# Substitutions in a minibinder against FlbY

The target is the flagellar basal-body protein FlbY from Alphaproteobacteria.

Target sequence: MNTLAANSPGERADALIRLTRRLTELLEKETALFNARRPLETEDFQHEKTRLATLYRREIGAVKEDPSRLAGISETVKQSLKDVTERFTEALHANGLAVDTLRILTEGVVRSVAEEAGRQRDTLNGYGPGVSPAKKPAGAPAVAVNRTA

Starting binder sequence: MTEDEKNILFMIMLRQFSRAASGDITQEEADKIIDAVIEKYSPLLTEEDKERFRKLARDHFPSMQLYKDSKKYKKFN

This is the structural model for those sequences.
């Protein structure tokens, strides 16, 4: 033995519960900011969230490879871990839905920019600004020829 | 830039990096889209702010990986 044995199953379970609860709180806060269209305010806690997410993945992976890491913990501790994990899973799901909503809000702007970039390349090849898009039949545009706005 | 404009740009960045993380586009493609949006709508954005926003958007992806792995976490049920 060569290090502090801070890896007893009970101590590890307690640490995992605290880690999972805090990560869940940060995810819930992040989701609220995404839904409020103020995602830049997540900067205040993004480093903490990233560290906790990385640590959580490592701890869960270690338990999966060696279940004895949590062997013999009390039923009270087991129930606490189940409760916090359920809240965490719900928070992850809500966060994913909030990110999907960003697609809906931003997709039109991104498409408009991509269509304009394609038109500019066509312009350099054929000097297209003097040609009205309404004159061209719909064919295979990089963007729809009736595009813009 | 107003705070609303910065948040809109950041939402676009988050979405493109999410697409890159899922494999829908490459990271290079995501960067090109973001640069085109900045050029058209936010030409005064400094390189410092661009890097700050990219880092913040990129740091969101550990949460996305947790979502993809979320089925594993139910083993405590």
């Amino acid at each position: 033995m060569n290090t502090l044995a801070a890896n007893s199953p009970g101590e590890r379970a307690d640490a995992l519960i605290r880690l999972t609860r805090r990560l869940t709180e940060l995810l819930e806060k992040e989701t609220a900011l995404f839904n409020a269209r103020r995602p830049l305010e997540t900067e205040d806690f993004q480093h903490e969230k990233t560290r906790l997410a990385t640590l959580y993945r490592r701890e869960i992976g270690a338990v999966k490879e060696d279940p004895s890491r949590l062997a013999g913990i009390s039923e009270t501790v087991k129930q606490s871990l189940k409760d916090v994990t359920e809240r965490f899973t719900e928070a992850l799901h809500a966060n994913g839905l909030a990110v999907d909503t960003l697609r809906i809000l931003t997709e039109g702007v991104v498409r408009s920019v991509a269509e304009e970039a394609g038109r500019q390349r066509d312009t350099l090849n054929g000097y297209g600004p003097g040609v009205s898009p309404a004159k061209k039949p719909a064919g295979a545009p990089a963007v729809a020829v009736n595009r813009t706005a | 830039m107003t705070e609303d404009e910065k948040n809109i740009l950041f939402m676009i960045m988050l979405r493109q990096f999410s697409r890159a993380a899922s494999g829908d586009i490459t990271q290079e493609e995501a960067d090109k889209i973001i640069d085109a949006v900045i050029e058209k709508y936010s030409p005064l954005l400094t390189e410092e702010d661009k890097e700050r926003f990219r880092k913040l958007a990129r740091d969101h992806f550990p949460s996305m990986q947790l979502y993809k792995d979320s089925k594993k976490y139910k083993k405590f049920n």

All structures and binding outcomes here are computed predictions, not laboratory measurements.

1. The variant with binder substitutions Arg15→Gln and Tyr67→Phe is predicted to bind less tightly than the starting design, which remains the reference (the best design so far). In helix 1, Gln15 still touches target Arg103 but no longer brings a positive charge close to it. In helix 3, Phe67 keeps target Leu92 but loses the tyrosine's packing and hydrogen bond with target His93. That loss may outweigh the relief of repulsion, although the effects cannot be separated.

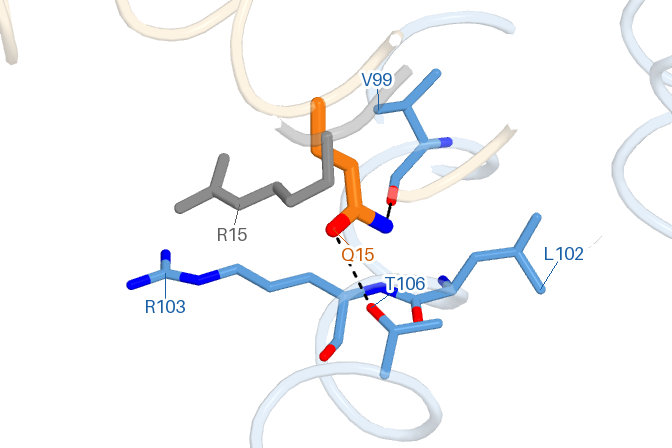
Arg15→Gln, with the old side chain in gray, the new one in orange, and target Val99, Leu102, Arg103 and Thr106 in blue. Dashes in these pictures mark polar contacts in a single prediction; only those that persist from model to model count as bonds in the text.

2. The calculations indicate that Asp59→Asn with Asn77→Leu favors complex formation. At the binder's C-terminus, Asn77 has no stable partner, whereas Leu77 lies against target Leu81 and Lys82, whose hydrocarbon portions suit a nonpolar side chain. Asn59 removes a charge in helix 3 and keeps a backbone hydrogen bond to target Thr50, losing the one to Gln46. The binder also shifts, so either substitution could be responsible. This variant becomes the reference.

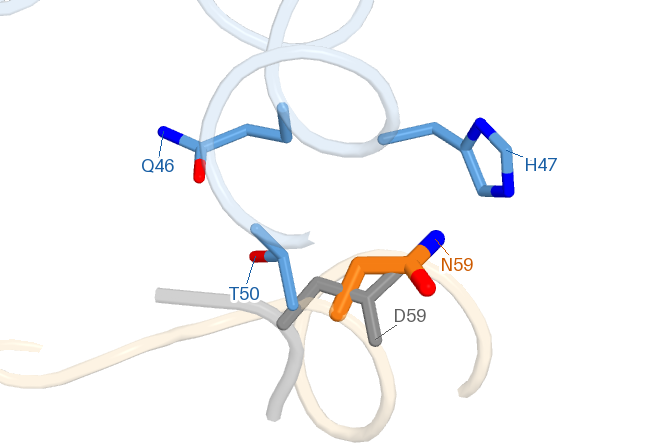
Asp59→Asn beside target Gln46, His47 and Thr50.

3. Tyr67→Phe with Lys74→Glu is likely a setback for predicted binding. Lys74, in helix 3, forms a salt bridge with target Glu86; Glu74 gives this up and touches target Thr89 instead. Phe67 stays against target Leu92 and His93, exchanging Thr89 for Gly96 as the binder moves. Reversing a charge near a glutamate is a plausible cost, though the ring substitution may contribute. Neither is kept.

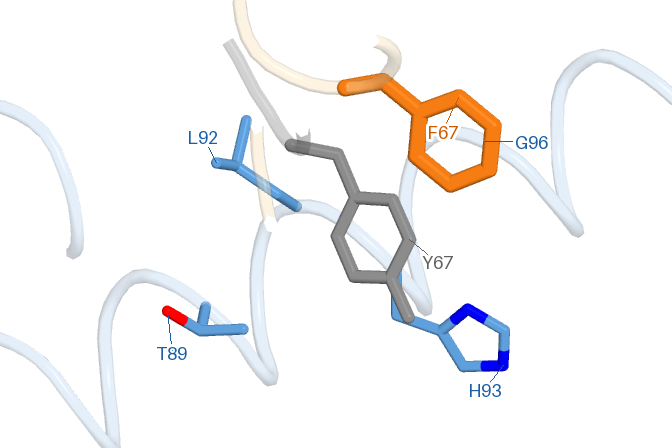
Tyr67→Phe among target Thr89, Leu92, His93 and Gly96.

4. The computed verdict on Asp35→Trp with Gln65→Phe is greatly reduced binding. In the reference, Asp35 in helix 2 touches target Val145, and Gln65 in helix 3 lies along target Arg57. Bulky rings might fit poorly in place of these polar residues, but the variant cannot be placed reliably on the target, so no new contacts are available to explain the result. The reference stands.

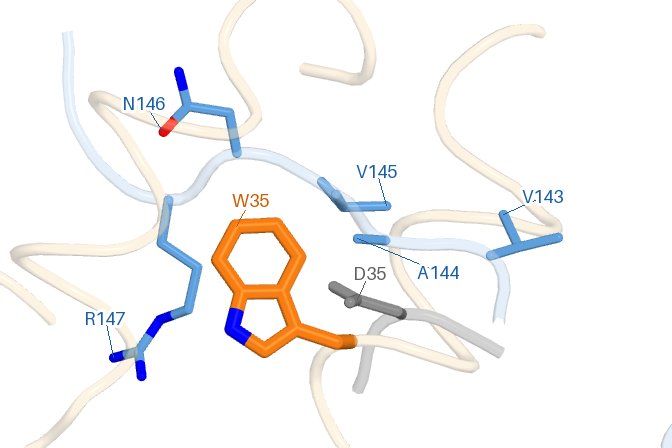
Asp35→Trp, with the variant overlaid on the earlier design's pose, near target Val143, Val145 and Arg147.

5. Next to the reference, the variant with Asn7→Gln, Arg15→Gln and Tyr73→Trp is predicted to bind about equally well. Trp73, in helix 3, keeps the tyrosine's contacts with target Leu16, Ile60 and Val63 and extends to Lys64, Leu70 and Thr85. Gln7 preserves a hydrogen bond to the backbone of target Leu40. Gln15 sheds both a salt bridge with target Asp100 and repulsion from Arg103, and hydrogen-bonds to target Val99 and Thr106. Binder Met11 and Leu14 lose some packing, perhaps offsetting the gains. The variant is set aside.

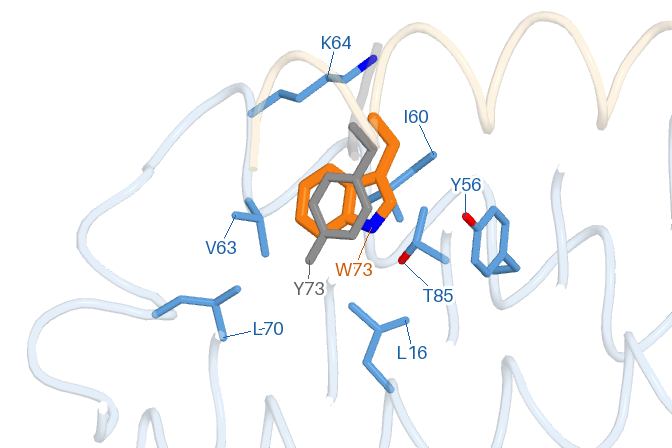
Tyr73→Trp among target Leu16, Ile60, Val63, Lys64, Leu70 and Thr85.

6. With Lys32→Val, Leu66→Val and Leu77→Val, modelled binding trails the reference by a wide margin. Leu66, in helix 3, sits among target Ala53, Arg57, Phe88 and Leu92; the shorter valine picks up Tyr56 but no longer reaches Leu92. Val77 similarly loses target Leu81, while position 32 makes no lasting contact in either form. These hydrophobic patches may need the reach of leucine, and valine is also less favorable in helices. Nothing is carried forward.

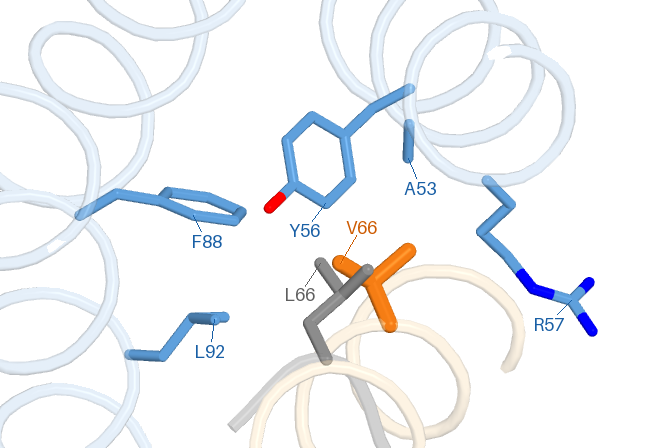
Leu66→Val surrounded by target Ala53, Tyr56, Arg57, Phe88 and Leu92.

7. The Arg58→Gly and Phe76→Val variant is expected to bind about as tightly as the reference. Both positions lie in helix 3. Arg58 has no regular partner, and Gly58 only grazes target Arg147. Val76 loses the ring's contacts with target Val63 and Pro67, while binder Leu77 gains target Thr85. The packing of Phe76 therefore seems modest in value or easily compensated. The reference is unchanged.

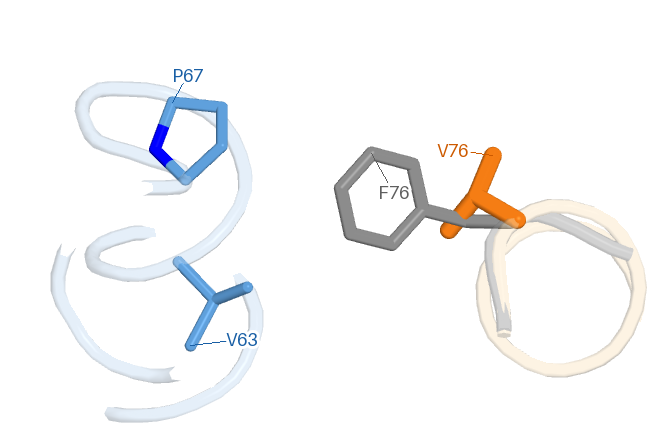
Phe76→Val near target Val63 and Pro67.

8. According to the calculations, Phe10→Met, Arg15→Gln and Tyr73→Trp together favor complex formation. Trp73 again spreads its larger ring across the mostly nonpolar pocket around target Ile60, and Met10, in helix 1, takes over the phenylalanine's contacts with target Pro39 and Leu40. Gln15 rests against target Arg103 without arginine's charge interactions. Variant 5 shares Gln15 and Trp73 without a gain, so the difference lies in having Met10, retaining Asn7, or both; the contacts do not settle which. All three substitutions enter the reference.

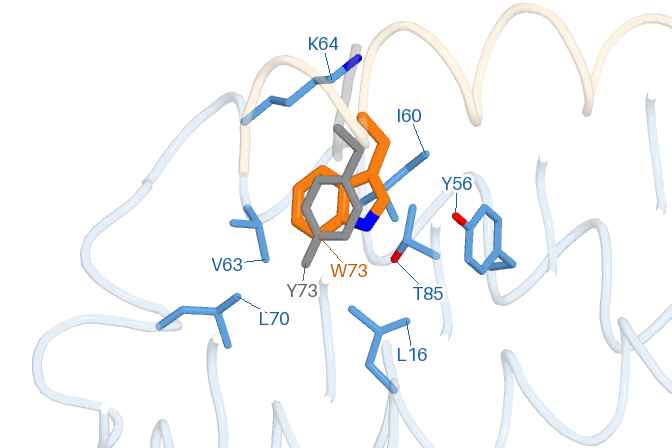
Tyr73→Trp with target Leu16, Tyr56, Ile60, Val63 and Leu70.

9. The combination of Asn7→Gln, Tyr41→Phe and Pro62→Thr is likely a large improvement in predicted binding. Gln7 keeps the hydrogen bond to the backbone of target Leu40 and the packing along Arg38 and Pro39. Phe41, in helix 2, loses the tyrosine's contacts with target Val109 and Val113, and Thr62 brushes target Ala53 where proline has no steady partner. The binder repositions, bringing its Asp4 into a salt bridge with target Arg38 and its Met11 onto target Phe34. Removing a proline may let helix 3 settle differently, but no substitution is isolated and the local contacts explain little. This variant becomes the reference.

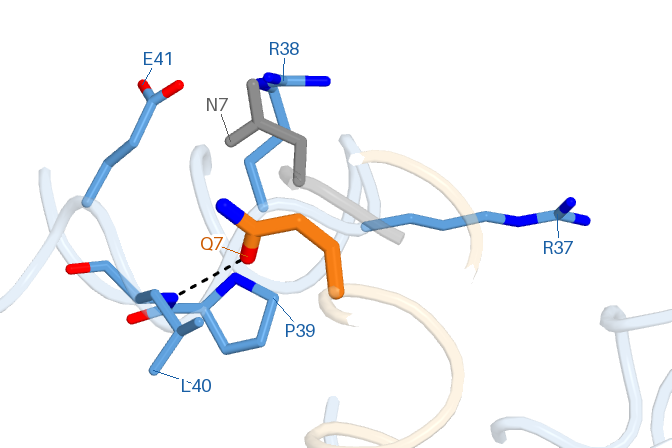
Asn7→Gln alongside target Arg37, Arg38, Pro39 and Leu40.

10. For Met11→Asp, Lys40→Gln and Ser42→Glu, the predicted verdict is essentially unchanged binding. Met11, in helix 1, lies against target Phe34, Pro39 and Leu102, whereas the short, charged aspartate keeps only Pro39. Binder positions 40 and 42, in helix 2, have no persistent contact before or after. Despite its hydrophobic neighbors, position 11 appears tolerant. The substitutions are not adopted.

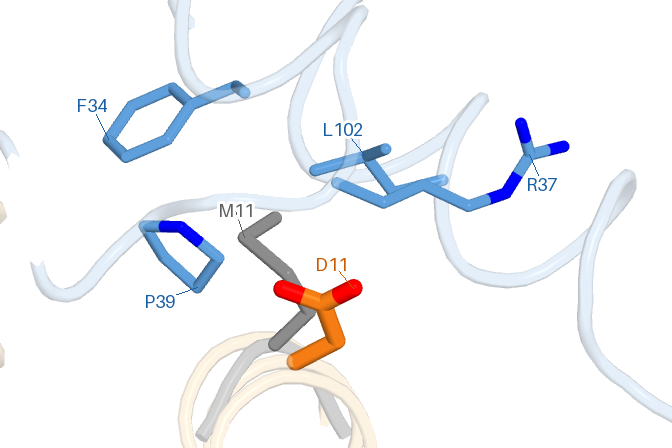
Met11→Asp near target Phe34, Arg37, Pro39 and Leu102.

11. Compared with the reference, the variant carrying Met11→Gln, Pro43→Gly and Phe76→Asn binds about equally well in the model. Glutamine, similar in length to methionine, preserves its packing and adds a hydrogen bond to the backbone of target Phe34. Gly43, in helix 2, retains little of the proline's contact with target Gln120. Asn76 lets go of target Val63, Lys64 and Pro67, again suggesting that this ring is dispensable. The reference stays.

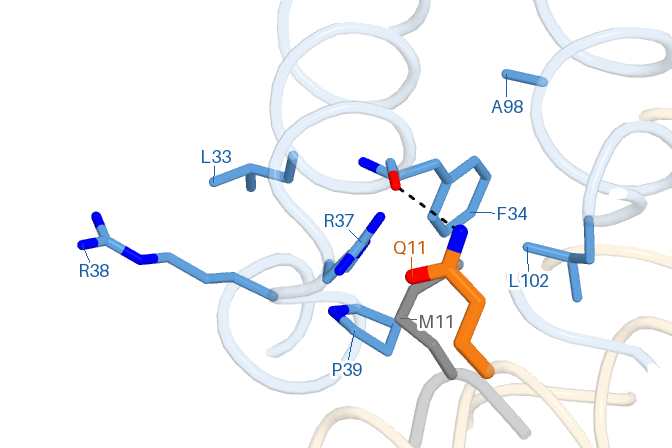
Met11→Gln beside target Phe34, Arg37, Pro39 and Leu102.

12. With Leu14→Val, Tyr67→Phe and Ser70→Asp, computed binding falls far behind the reference. Leu14, in helix 1, rests on target Phe34 and Val99, while valine scarcely reaches the surface. Phe67 loses target Thr89 and the hydrogen bond to His93. Asp70, in helix 3, preserves serine's hydrogen bond to target Thr89 but puts a charge against the nonpolar Phe88 and Leu92. Each could be costly, and the binder also shifts, breaking the salt bridge from its Asp4 to target Arg38. The variant is dropped.

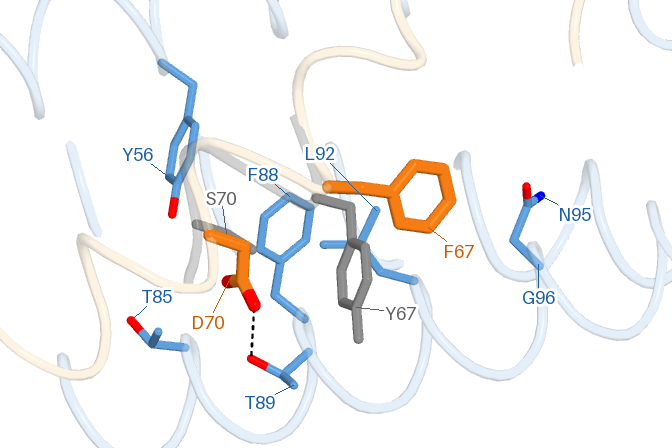
Tyr67→Phe and Ser70→Asp with target Tyr56, Phe88, Thr89 and Leu92.

13. The Met11→Arg, Arg19→Gly and Ser63→Asn variant is predicted to bind about as tightly as the reference. Ser63, in helix 3, hydrogen-bonds to target Lys49, and the asparagine amide extends this network to Glu30 and Asn95. Arg11 trades hydrophobic packing for a place beside the like-charged target Arg37. Gly19, in helix 1, loses both a hydrogen bond to the backbone of target Asp100 and repulsion from Arg103. Gains and losses may cancel, and the reference is retained.

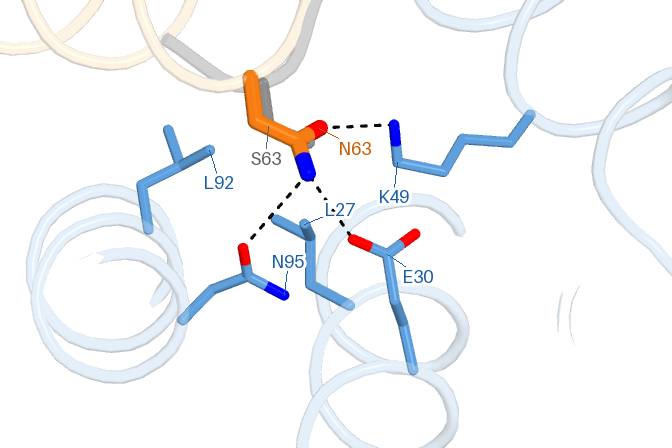
Ser63→Asn among target Glu30, Lys49, Leu92 and Asn95.

14. The calculations indicate that Pro43→Ala, Lys74→Arg and Leu77→Ile together disfavor complex formation. Ala43 loses target Gln120, but Arg74 keeps the salt bridge with target Glu86, and Ile77 touches target Leu81, Lys82 and Thr85 just as leucine does. Some helix 1 contacts also rearrange. None of this clearly explains the decline, although side chains with the same neighbors can differ in how well they fit. The substitutions are discarded.

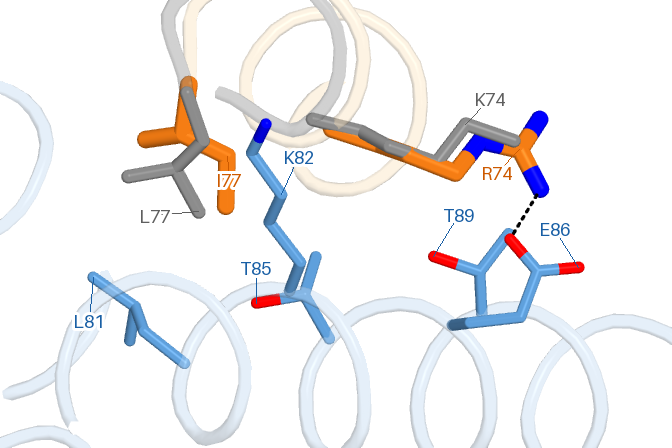
Leu77→Ile and Lys74→Arg beside target Leu81, Lys82, Thr85, Glu86 and Thr89.

15. Gln7→Arg with Leu44→Phe and Arg52→Asn is likely a wash for predicted binding. Arg7 moves to target Arg37 and abandons the hydrogen bond to Leu40. In helix 2, Phe44 touches target Val113 in place of Glu116 and Ala117. In helix 3, Asn52 loses the salt bridge with target Glu43, but binder Lys55 takes it over, which may cushion the loss. The reference does not change.

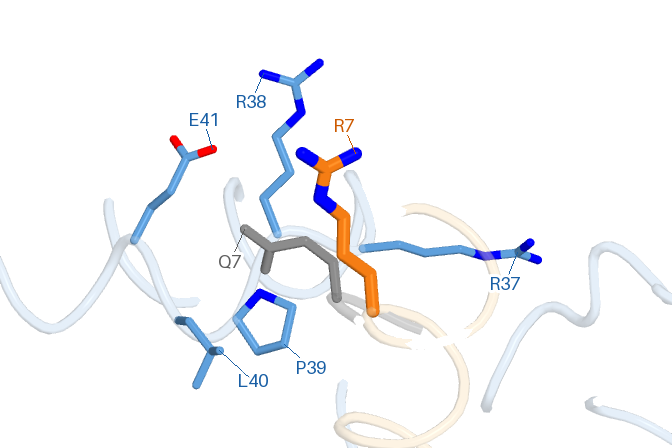
Gln7→Arg near target Arg37, Arg38, Pro39 and Leu40.

16. The modelled verdict on Lys6→Met, Asn59→Arg and Leu77→Asp is sharply reduced binding. Asp77 loses nearly all of leucine's packing against target Leu81, Lys82 and Thr85, as a short, charged side chain might on a nonpolar patch. Arg59 touches target Gln46 and His47 but forfeits asparagine's hydrogen bonding to Lys49. Met6, in helix 1, keeps only a trace of lysine's contact with target Leu40, and the binder moves. Losses at 77 and 59 are both plausible causes. None of these is kept.

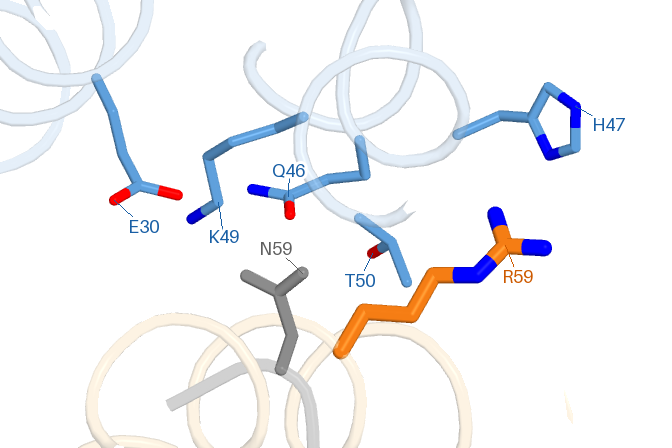
Asn59→Arg with target Gln46, His47, Lys49 and Thr50.

17. Next to the reference, the Leu56→Met, Tyr67→Pro and Phe76→Arg variant is predicted to bind far worse. Met56, in helix 3, exchanges target Pro39 for Leu40, Glu43 and Gln46, and Arg76 only skims the phenylalanine's former partners. Pro67 keeps target Leu92 but loses Thr89 and His93. Proline also lacks the backbone NH that a helix uses for hydrogen bonding, so it is the leading suspect for both the decline and an accompanying shift in pose. The reference holds.

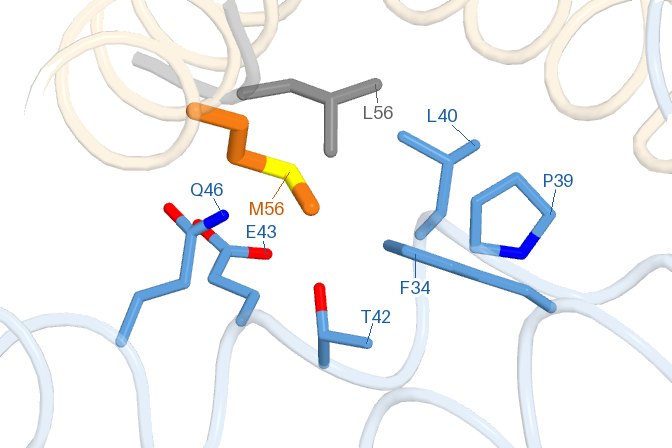
Leu56→Met near target Pro39, Leu40, Glu43 and Gln46.

18. With Leu44→Trp, Arg52→Tyr and His60→Leu, expected binding resembles that of the reference. Trp44 adds target Val113 to leucine's contacts with Glu116 and Ala117. Tyr52 lies against target Leu40 and Glu43 without arginine's salt bridge, and Leu60, in helix 3, touches target Val99 as histidine does. Extra packing may balance the lost charge pair, or these positions may simply be permissive. The variant is not carried forward.

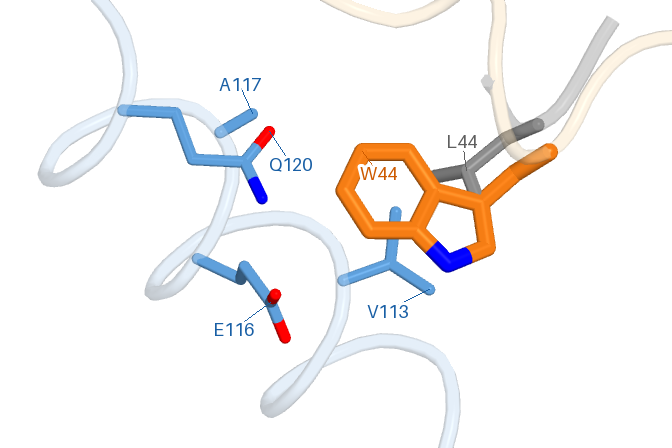
Leu44→Trp beside target Val113, Glu116, Ala117 and Gln120.

19. The Gln7→Arg and Leu44→Ile variant is computed to bind about as tightly as the reference. Arg7 again loses the hydrogen bond to target Leu40, resting on Arg37 and close to the positive Arg38, which loses its salt bridge with binder Asp4. Ile44 keeps leucine's partners and adds target Gln120. Together with variant 15, this suggests that the polar contacts around this target loop are not essential. The reference remains.

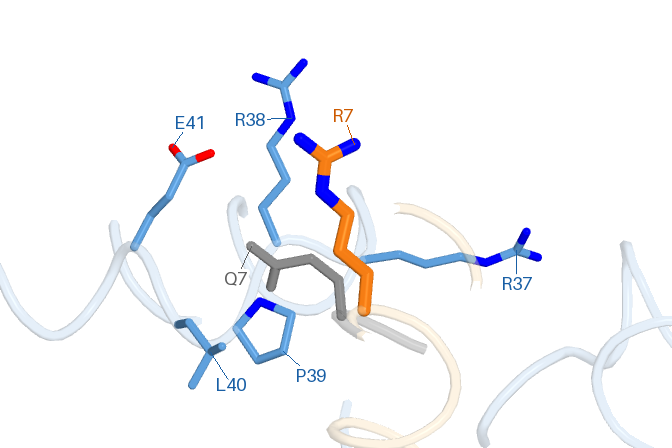
Gln7→Arg alongside target Arg37, Arg38, Leu40 and Glu41.

The best design overall is variant 9, which has a confidently modelled interface and is predicted to bind far better than the start. It carries Asp59→Asn and Asn77→Leu from variant 2; Phe10→Met, Arg15→Gln and Tyr73→Trp from variant 8; and its own Asn7→Gln, Tyr41→Phe and Pro62→Thr.

Final binder sequence: MTEDEKQILMMIMLQQFSRAASGDITQEEADKIIDAVIEKFSPLLTEEDKERFRKLARNHFTSMQLYKDSKKWKKFL

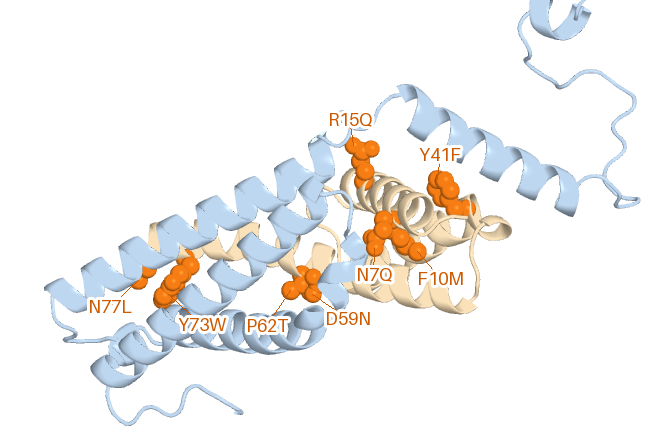
The whole final complex, with the target in pale blue, the binder in pale orange, and side chains that differ from the start as orange spheres.

The predictions favor a binder whose helix 3 and C-terminus fit closely against the target's hydrophobic patches. Because every variant combines substitutions, the preference at each position is an inference. The favored set has Leu66 reaching target Phe88 and Leu92, a large aromatic such as Trp73 among target Leu16, Ile60, Val63 and Leu70, and Leu77 against target Leu81. Polar partners border this packing: binder Tyr67 with target His93, binder Lys74 with target Glu86, and the neutral binder Asn59 and Ser70 with target Lys49 and Thr89, respectively. Binder Gln65 meets target Arg57, and threonine in place of proline at binder position 62 accompanies the largest predicted gain.

On helix 1, the predictions favor nonpolar side chains such as Met10 against target Leu40 and Leu14 against target Phe34 and Val99, with a neutral Gln15 near target Asp100. Binder positions 7, 11, 44 and 52 accept quite different side chains, and position 76 tolerates smaller ones, so a visible contact is not necessarily a required one.

The substitutions to avoid are those that accompany weaker predicted binding: valine at binder positions 14 or 66; valine, isoleucine or aspartate at 77; phenylalanine or proline at 67; a negative charge at 70 or 74; arginine at 59; and bulky aromatics at 35 and 65 together.